# Mutating a minibinder against 6-carboxy-5,6,7,8-tetrahydropterin synthase

The target was 6-carboxy-5,6,7,8-tetrahydropterin synthase from Acidobacteriota.

Target sequence: MSTVYFCRSVQFRAVHHYRLPELTLAENRRRFGPAAEPHEHLWTLTLWLTGPMEPGTGMIVDLVQVDEILEAEVVARFHNQHLNRVDPFFESHQPSTETLALYFAERLVPRFAPVRLARLRIAETDDLFAEWYA

Starting binder: LIIEIKRGNTADIYIQYYGDISAKDEQKFMQLFAKRFLKEVEEKGFENLTDEEIEEIAEKTLREVEPKLPKKGKWVDIDMAFDFDQ

A model of the two together, with the target as the first chain:
């Protein structure tokens, strides 16, 4: 049986940095290099969405609703923001690509039900990204 | 209509066209294309479908969803992945 995924992406510009609170500034700079300092990326979030295949009507995915959810939950909240300060979650979690992938997946999965969020990618550059799989 | 097909563990199909299609019509295009493409895959096997044949399916689907050329339109990007059962 074949599965069809509808893919949707949004982009937002945001600042982040990497610092472990138990380390000094010098130790953080040694460990993370330039990433220890605030720096900006054009982030790309990509979703792979699938719903049940209906005879005659095909898969039911409301793309308007998907785009509205992405605008509300991702773009409106994070564009032009500092990720380390945008949500209490990041007070205890570094906003790495892996952490961001988990953060967004946890919050977006219930928003799309009954459409299944099967895969999520968050990229800080074309070559630096993390993926989450359901 | 521009189509890009990546053949790997999934079939990644990117389609770009110029049209005046509402979000509802965009969804209709995706559903109808997916249905027709999967029918051809079932009948012929994905390995036996050429890029040109897949493009023809997309062009036929577009003509049915948007039969008239728009006076004012926009570029529409369609991105789908097909995971064939192994």
């Amino acid at each position: 049986m074949s599965t069809v995924y509808f893919c949707r992406s949004v982009q937002f510009r945001a600042v982040h940095h990497y610092r472990l609170p138990e380390l000094t500034l010098a130790e953080n700079r040694r460990r993370f290099g330039p990433a220890a300092e605030p720096h900006e990326h054009l982030w790309t979030l990509t979703l792979w969405l699938t719903g049940p295949m209906e005879p005659g009507t095909g898969m039911i995915v409301d793309l308007v609703q998907v785009d509205e959810i992405l605008e509300a939950e991702v773009v409106a909240r994070f564009h032009n923001q500092h990720l380390n300060r945008v949500d209490p979650f990041f007070e205890s979690h570094q906003p790495s690509t892996e952490t961001l992938a988990l953060y967004f997946a946890e919050r977006l999965v219930p928003r799309f039900a009954p459409v299944r969020l099967a895969r999520l990618r968050i990229a800080e550059t074309d070559d630096l990204f993390a993926e989450w799989y359901a | 209509l521009i189509i890009e097909i990546k053949r790997g563990n999934t079939a990644d199909i990117y389609i770009q066209y110029y049209g005046d299609i509402s979000a509802k019509d965009e969804q209709k295009f995706m559903q109808l294309f997916a249905k027709r493409f999967l029918k051809e895959v079932e009948e012929k096997g994905f390995e036996n479908l050429t890029d040109e044949e897949i493009e023809e399916i997309a062009e036929k689907t577009l003509r049915e969803v948007e039969p008239k050329l728009p006076k004012k339109g926009k570029w529409v990007d369609i991105d789908m992945a097909f995971d064939f059962d192994q």

Every structure and binding outcome here was predicted, not measured.

## Q27V and D85Q

Q27, on the binder's first helix, hydrogen-bonded to the backbone of target V61 and L63. Loop residue D85 bonded to the backbone of target M1.

The predicted interface after Q27V and D85Q was far less stable, with no reliable binding pose. Valine's side chain cannot form hydrogen bonds, a plausible cause, though D85Q may have contributed. The starting binder remained the working design, the base for each mutant until a better one replaced it.

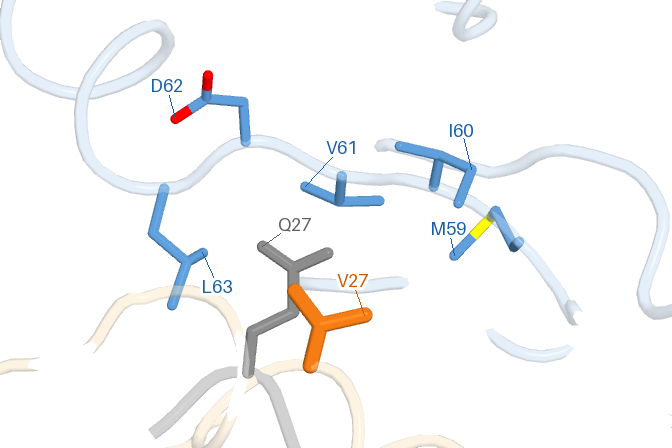
Q27V beside target residues M59 to L63, with the old side chain gray, the new one orange and the target's residues blue. Each close-up shows one of several predicted models, with close polar atoms joined by dashes; the text counts only contacts that most of the models share.

## M80I and D83R

Both positions lay in the binder's third strand, where M80 rested against target F6 and D83 paired backbones with target T3.

This mutant was predicted to bind much less potently and could not be placed reliably. Branched isoleucine may have fitted F6 poorly, or arginine may have disturbed the strand's end.

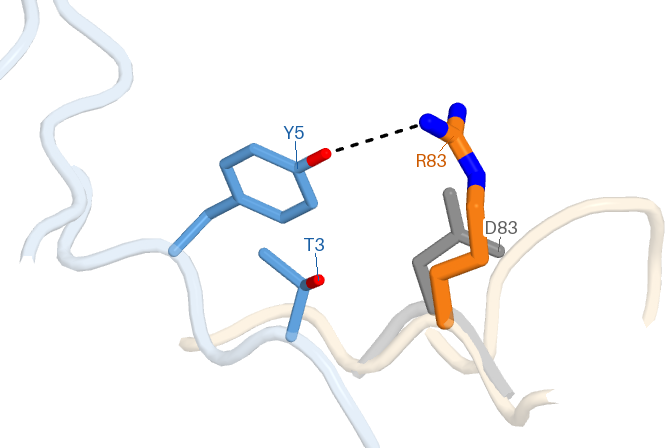
D83R with target T3 and Y5.

## L69A, D83E and D85P

Binder loop residue L69 had no lasting target contact. D83 held target T3 through its backbone, and D85 touched and hydrogen-bonded to target M1.

These mutations seemed to enhance predicted affinity, and all three entered the working design. E83 kept the backbone pairing, while its longer side chain lay against target Y5 and hydrogen-bonded to it. P85 gave up the bond to M1 but nestled against target M1 and S2. A69 stayed clear of the interface. The new contacts could explain the gain, though no mutation was tested alone.

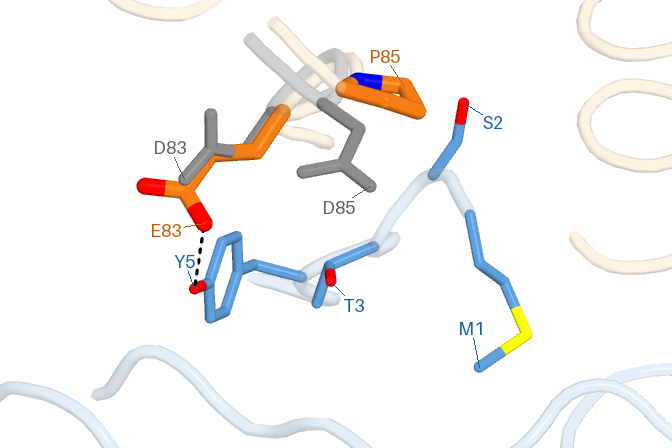
D83E and D85P with target M1, S2, T3 and Y5.

## Q27M, D79M and F82H

Binder Q27 bonded to the backbone of target V61 and L63. On the strand, D79 paired with target C7, and F82 leaned on target V4.

Predicted binding suffered badly, and no dependable pose emerged. Methionine could not replace Q27's hydrogen bonds, and histidine put polar atoms at a hydrophobic contact. Either might have been enough, and D79M's part was unclear.

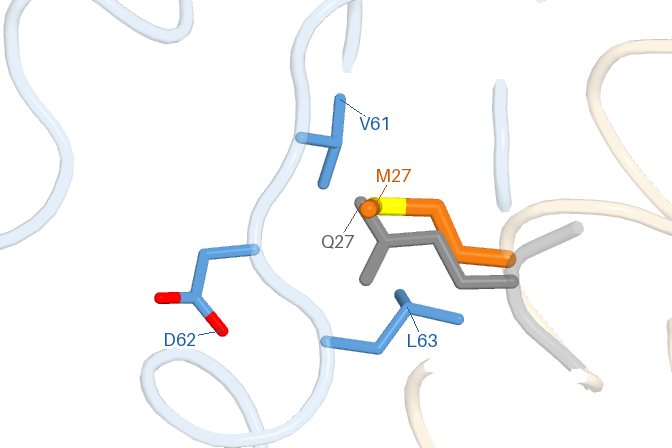
Q27M with target V61, D62 and L63.

## E26G and F84V

E26, on the first helix, formed a salt bridge with target R8 and touched target L63. Binder loop residue F84 only grazed target S2.

The modelled interface was far less stable, leaving the binder's position uncertain. Glycine removes the charge and tends to loosen helices, making E26G the likelier cause, although F84 might have supported the binder's own fold.

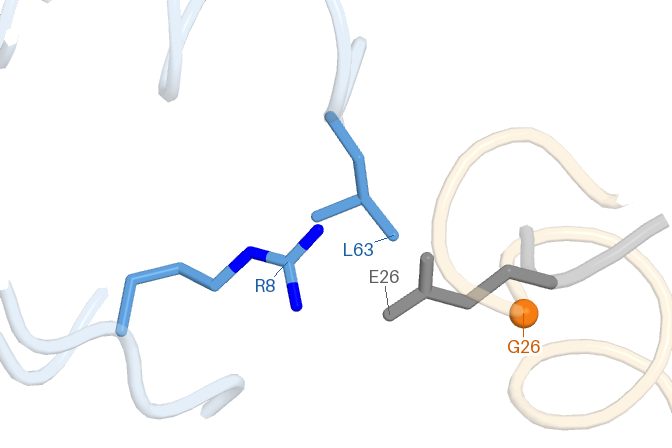
E26G, overlaid on the earlier pose, with target R8 and L63.

## A81R and F82Y

Binder A81 paired backbones with target Y5 and sat against it, while F82 contacted target V4.

The predictions made this a much weaker binder with no credible pose. Arginine would have brought positive charge near target R119, and tyrosine a hydroxyl to the hydrophobic contact with V4. Either could have been costly.

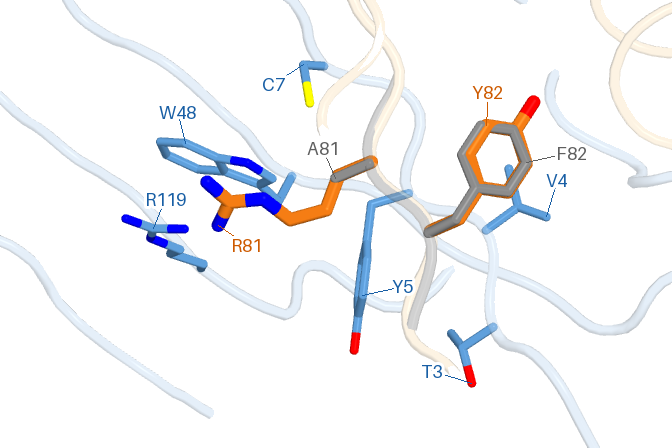
A81R and F82Y, overlaid on the earlier pose, with target T3, V4, Y5, C7, W48 and R119.

## E26D and E83M

Binder E26 bridged to target R8, and E83 paired with target T3 while hydrogen-bonding to target Y5.

The mutations seemed to diminish predicted affinity sharply, and the complex could not be modelled convincingly. Aspartate kept the charge at 26 but may have been too short to reach R8. Methionine removed the carboxylate beside Y5.

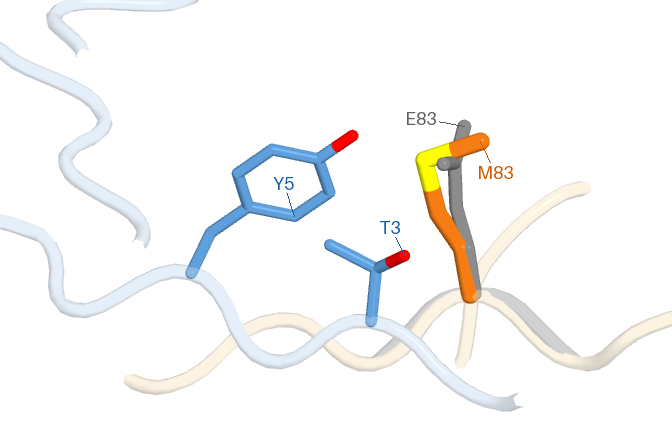
E83M, overlaid on the earlier pose, with target T3 and Y5.

## E26I and A34K

Both sat on the first helix, E26 meeting target R8 and L63, and A34 lying close to target V4.

Computed binding suffered heavily, with no settled pose. Isoleucine could not form the salt bridge, and lysine probably crowded a hydrophobic spot with a long, charged side chain.

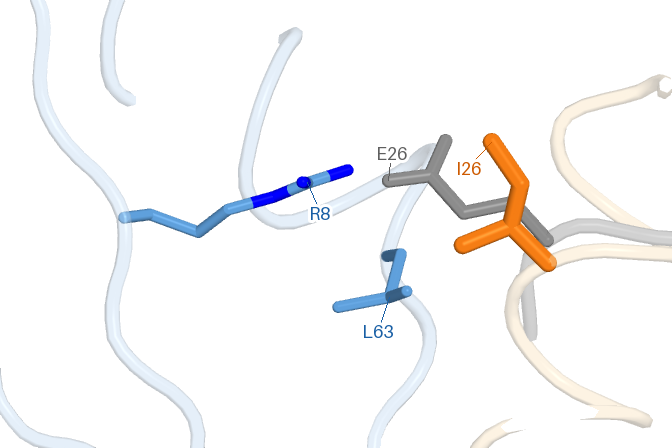
E26I, overlaid on the earlier pose, with target R8 and L63.

## F82W and P85S

Binder F82 rested on target V4, and P85 on target M1 and S2.

The predicted interface became far less stable, and no trustworthy pose was found. Tryptophan may have been too large for the space beside V4, while serine gave up proline's rigidity and nonpolar surface.

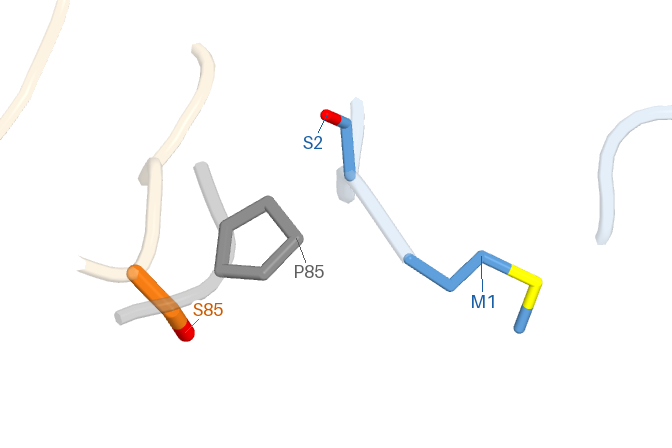
P85S, overlaid on the earlier pose, with target M1 and S2.

## Q27M, M30Q and E83P

On the helix, Q27 bonded to target V61 and L63, and M30 touched target F6 and L63. On the strand, E83 engaged target T3 and Y5.

This mutant was expected to be much less potent and had no reliable placement. Each change had a plausible cost: Q27M removed hydrogen bonds, M30Q made a hydrophobic contact polar, and proline lacks the backbone NH used in strand pairing.

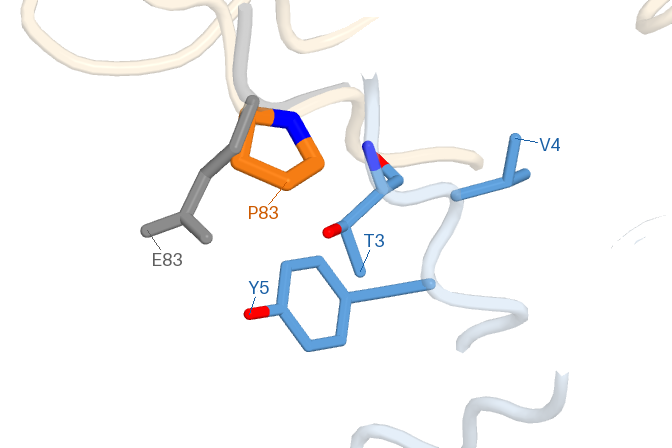
E83P, overlaid on the earlier pose, with target T3, V4 and Y5.

## M80Q and A81D

Binder M80 lay against target F6, and its neighbor A81 paired with target Y5.

Predicted affinity dropped steeply, and the pose became uncertain. Glutamine put a polar amide against an aromatic ring, and aspartate generally favors strands poorly, so both could have weakened this stretch.

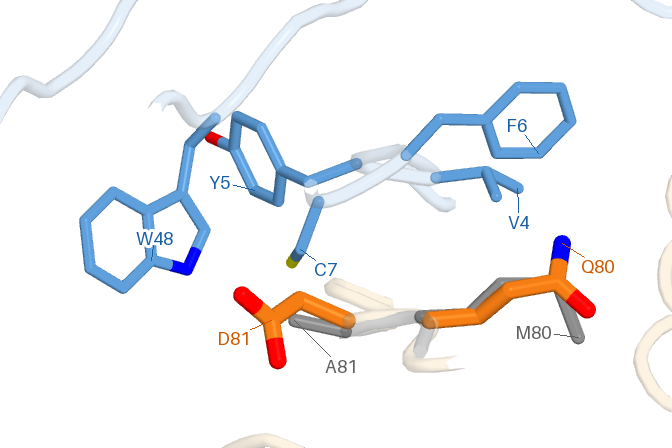
A81D and M80Q, overlaid on the earlier pose, with target V4, Y5, F6, C7 and W48.

## N48K and A81E

Binder loop residue N48 had no consistent target contact. A81 touched target Y5 and paired with its backbone.

Predicted binding was essentially unaffected, and the working design stayed as it was. K48 remained off the interface. E81 kept the Y5 contacts and added a hydrogen bond to target W48 and a salt bridge to target R119. Target V4 gained contact with binder M80 but lost it with A34. The cost of stripping water from charged groups may have offset the new bonds.

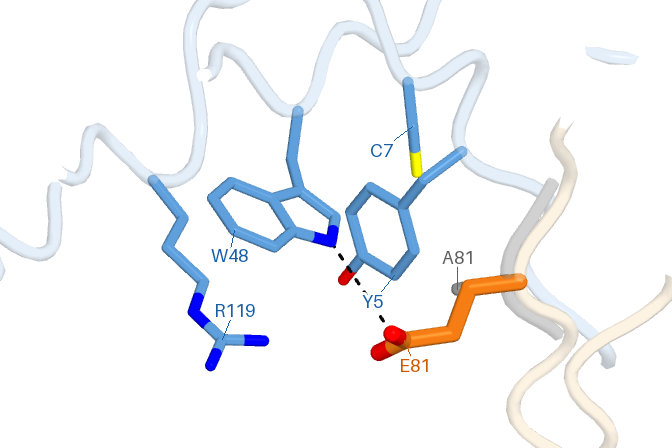
A81E with target Y5, C7, W48 and R119.

## Q27N and L38Y

On the first helix, Q27 bonded to the backbone of target V61 and L63, and L38 touched target S2.

The modelled interface was much less stable and lacked a dependable pose. Asparagine kept the amide but shortened its reach, suggesting that length mattered at 27. The bulkier tyrosine could also have been responsible.

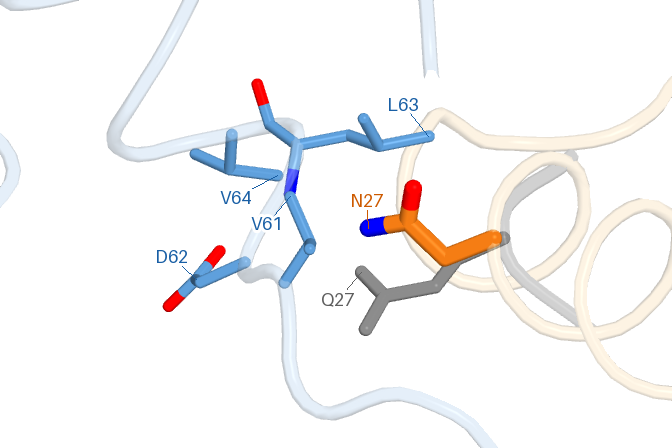
Q27N, overlaid on the earlier pose, with target V61, D62, L63 and V64.

## E26K and E83W

Binder E26 formed the salt bridge to target R8, and E83 contacted target T3 and Y5.

The predictions pointed to far lower potency, with no convincing pose. Lysine would face a like charge in R8, probably turning attraction into repulsion. Tryptophan replaced the acid beside Y5 with a large ring that may not have fitted.

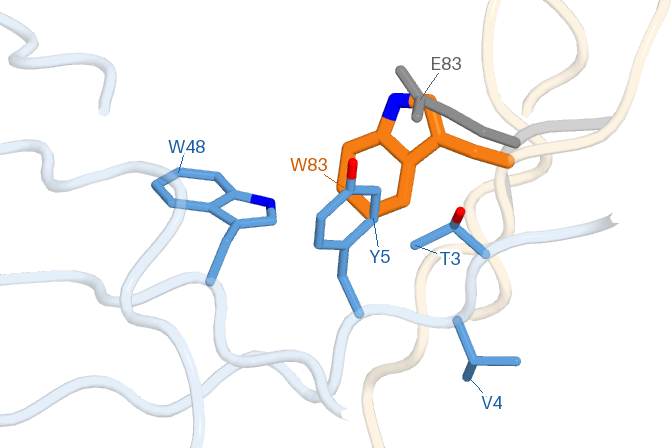
E83W, overlaid on the earlier pose, with target T3, V4, Y5 and W48.

## D77E and A81G

On the binder's strand, D77 just brushed target R8, while A81 paired with target Y5 and sat against it.

The mutations seemed to diminish predicted affinity greatly. G81 kept the backbone pairing but lost the close fit against Y5, E77 made no lasting contact, and binder E26 no longer touched target L63. Glycine's flexibility and missing methyl group were plausible causes, though D77E could not be excluded.

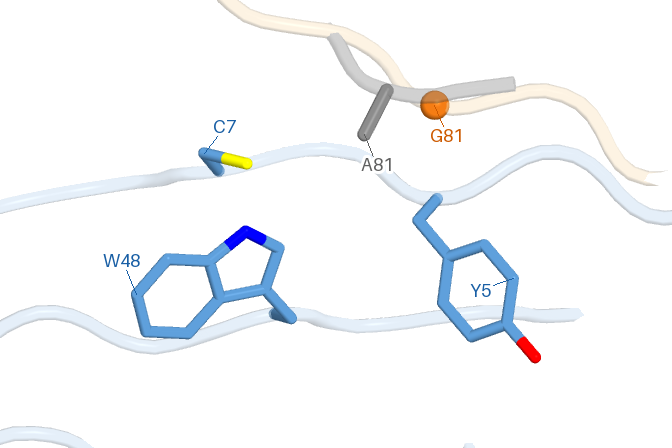
A81G with target Y5, C7 and W48.

## A81F and E83S

Binder A81 and E83 both touched target Y5, with E83 also hydrogen-bonding to it.

Predicted binding suffered, though less drastically than with the previous mutant. F81 kept alanine's contacts without finding new partners. S83 still paired with target T3 but lost Y5, and target V4 again traded binder A34 for M80. Losing the acid at 83 or adding bulk at 81 might account for the decline.

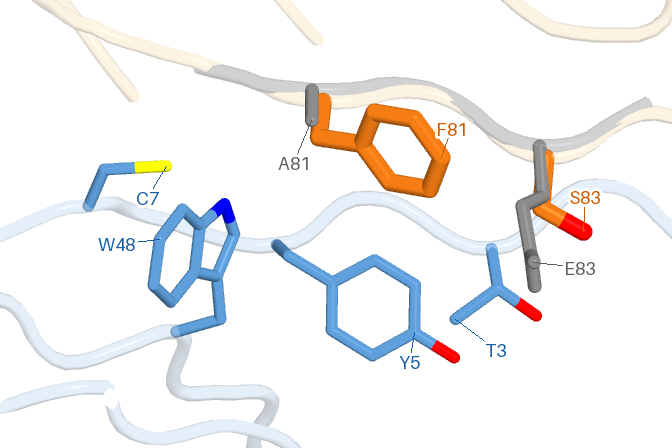
A81F and E83S with target T3, Y5, C7 and W48.

## D77L and E83D

Binder D77 made only glancing contact with target R8. E83 paired with target T3 and reached target Y5.

The predicted interface was more stable, and both mutations joined the working design. L77 had no steady target contact, and D83 kept only the T3 pairing. Binder Q31 gained target F6, while E26 lost target L63. These contacts did not readily explain the gain. Leucine suits strands better than aspartate and may have steadied the binder. Evidently the bond from 83 to Y5 was not essential.

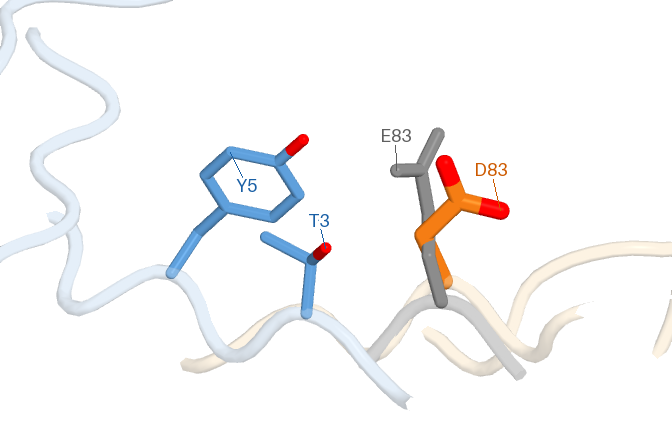
E83D with target T3 and Y5.

## A23V and D83E

A23, on the first helix, touched target V64, and D83 paired backbones with target T3.

This mutant was predicted to bind more potently and became the working design. V23 reached both L63 and V64 on the target, and E83 recovered its Y5 contacts. Binder Q27 no longer nestled against target V61 but kept its hydrogen bonds. Broader hydrophobic contact at 23, the restored bond at 83, or both probably helped.

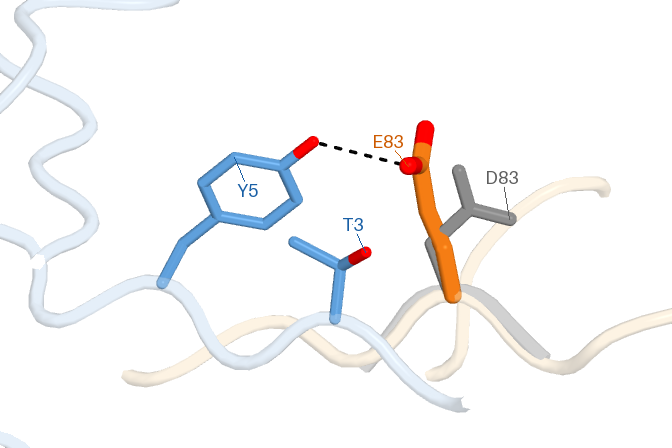
D83E with target T3 and Y5.

## Q31N and F82L

On the helix, Q31 touched target F6 and hydrogen-bonded to the backbone of target M59. Binder F82 rested on target V4.

Predicted affinity fell sharply, and neither mutation was kept. N31 touched target G58 and M59 but lost F6 and the hydrogen bond. L82 contacted target S2 and V4, while binder M30 gained target L63 and A34 gained target F6. The new contacts apparently could not make up for a shorter amide at 31, the missing ring at 82, or both.

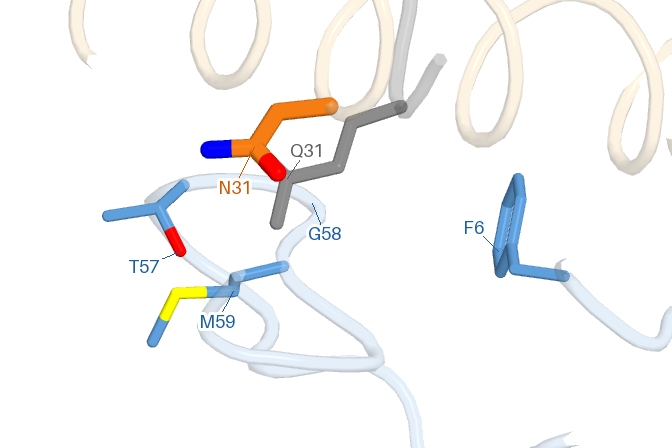
Q31N with target F6, T57, G58 and M59.

## The best design

The best design carried A23V, L69A, D77L, D83E and D85P. It was predicted to bind far better than the starting binder, with a confidently modelled interface.

Final sequence: LIIEIKRGNTADIYIQYYGDISVKDEQKFMQLFAKRFLKEVEEKGFENLTDEEIEEIAEKTLREVEPKAPKKGKWVLIDMAFEFPQ

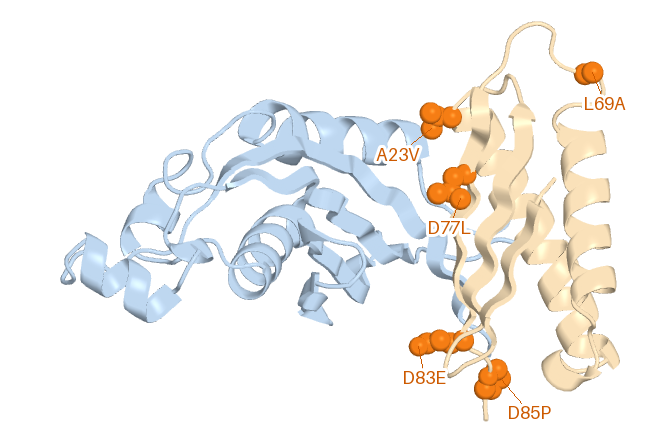
The whole final complex, with the target pale blue, the binder pale orange and side chains that differ from the start as orange spheres.

## What this target wants

Because mutations always came in groups, these preferences are inferences. The predictions favor a binder strand whose positions 79, 81 and 83 pair with the backbone of target C7, Y5 and T3. Alanine or glutamate suited 81, and an acid suited 83, with glutamate also reaching Y5. Between them, the favored side chains are hydrophobic: M80 against target F6 and F82 against target V4. Just beyond, P85 fits against target M1 and S2.

On the helix, the predictions favor valine at 23 against target L63 and V64, methionine at 30 against target F6, and long polar side chains alongside. Binder E26 bridges to target R8, Q27 bonds to the backbone of target V61 and L63, and Q31 to that of target M59.

They argue against shortening those polar side chains, removing the charge at 26, replacing F82, putting polar groups against target V4 or F6, and placing glycine or proline within the paired strand.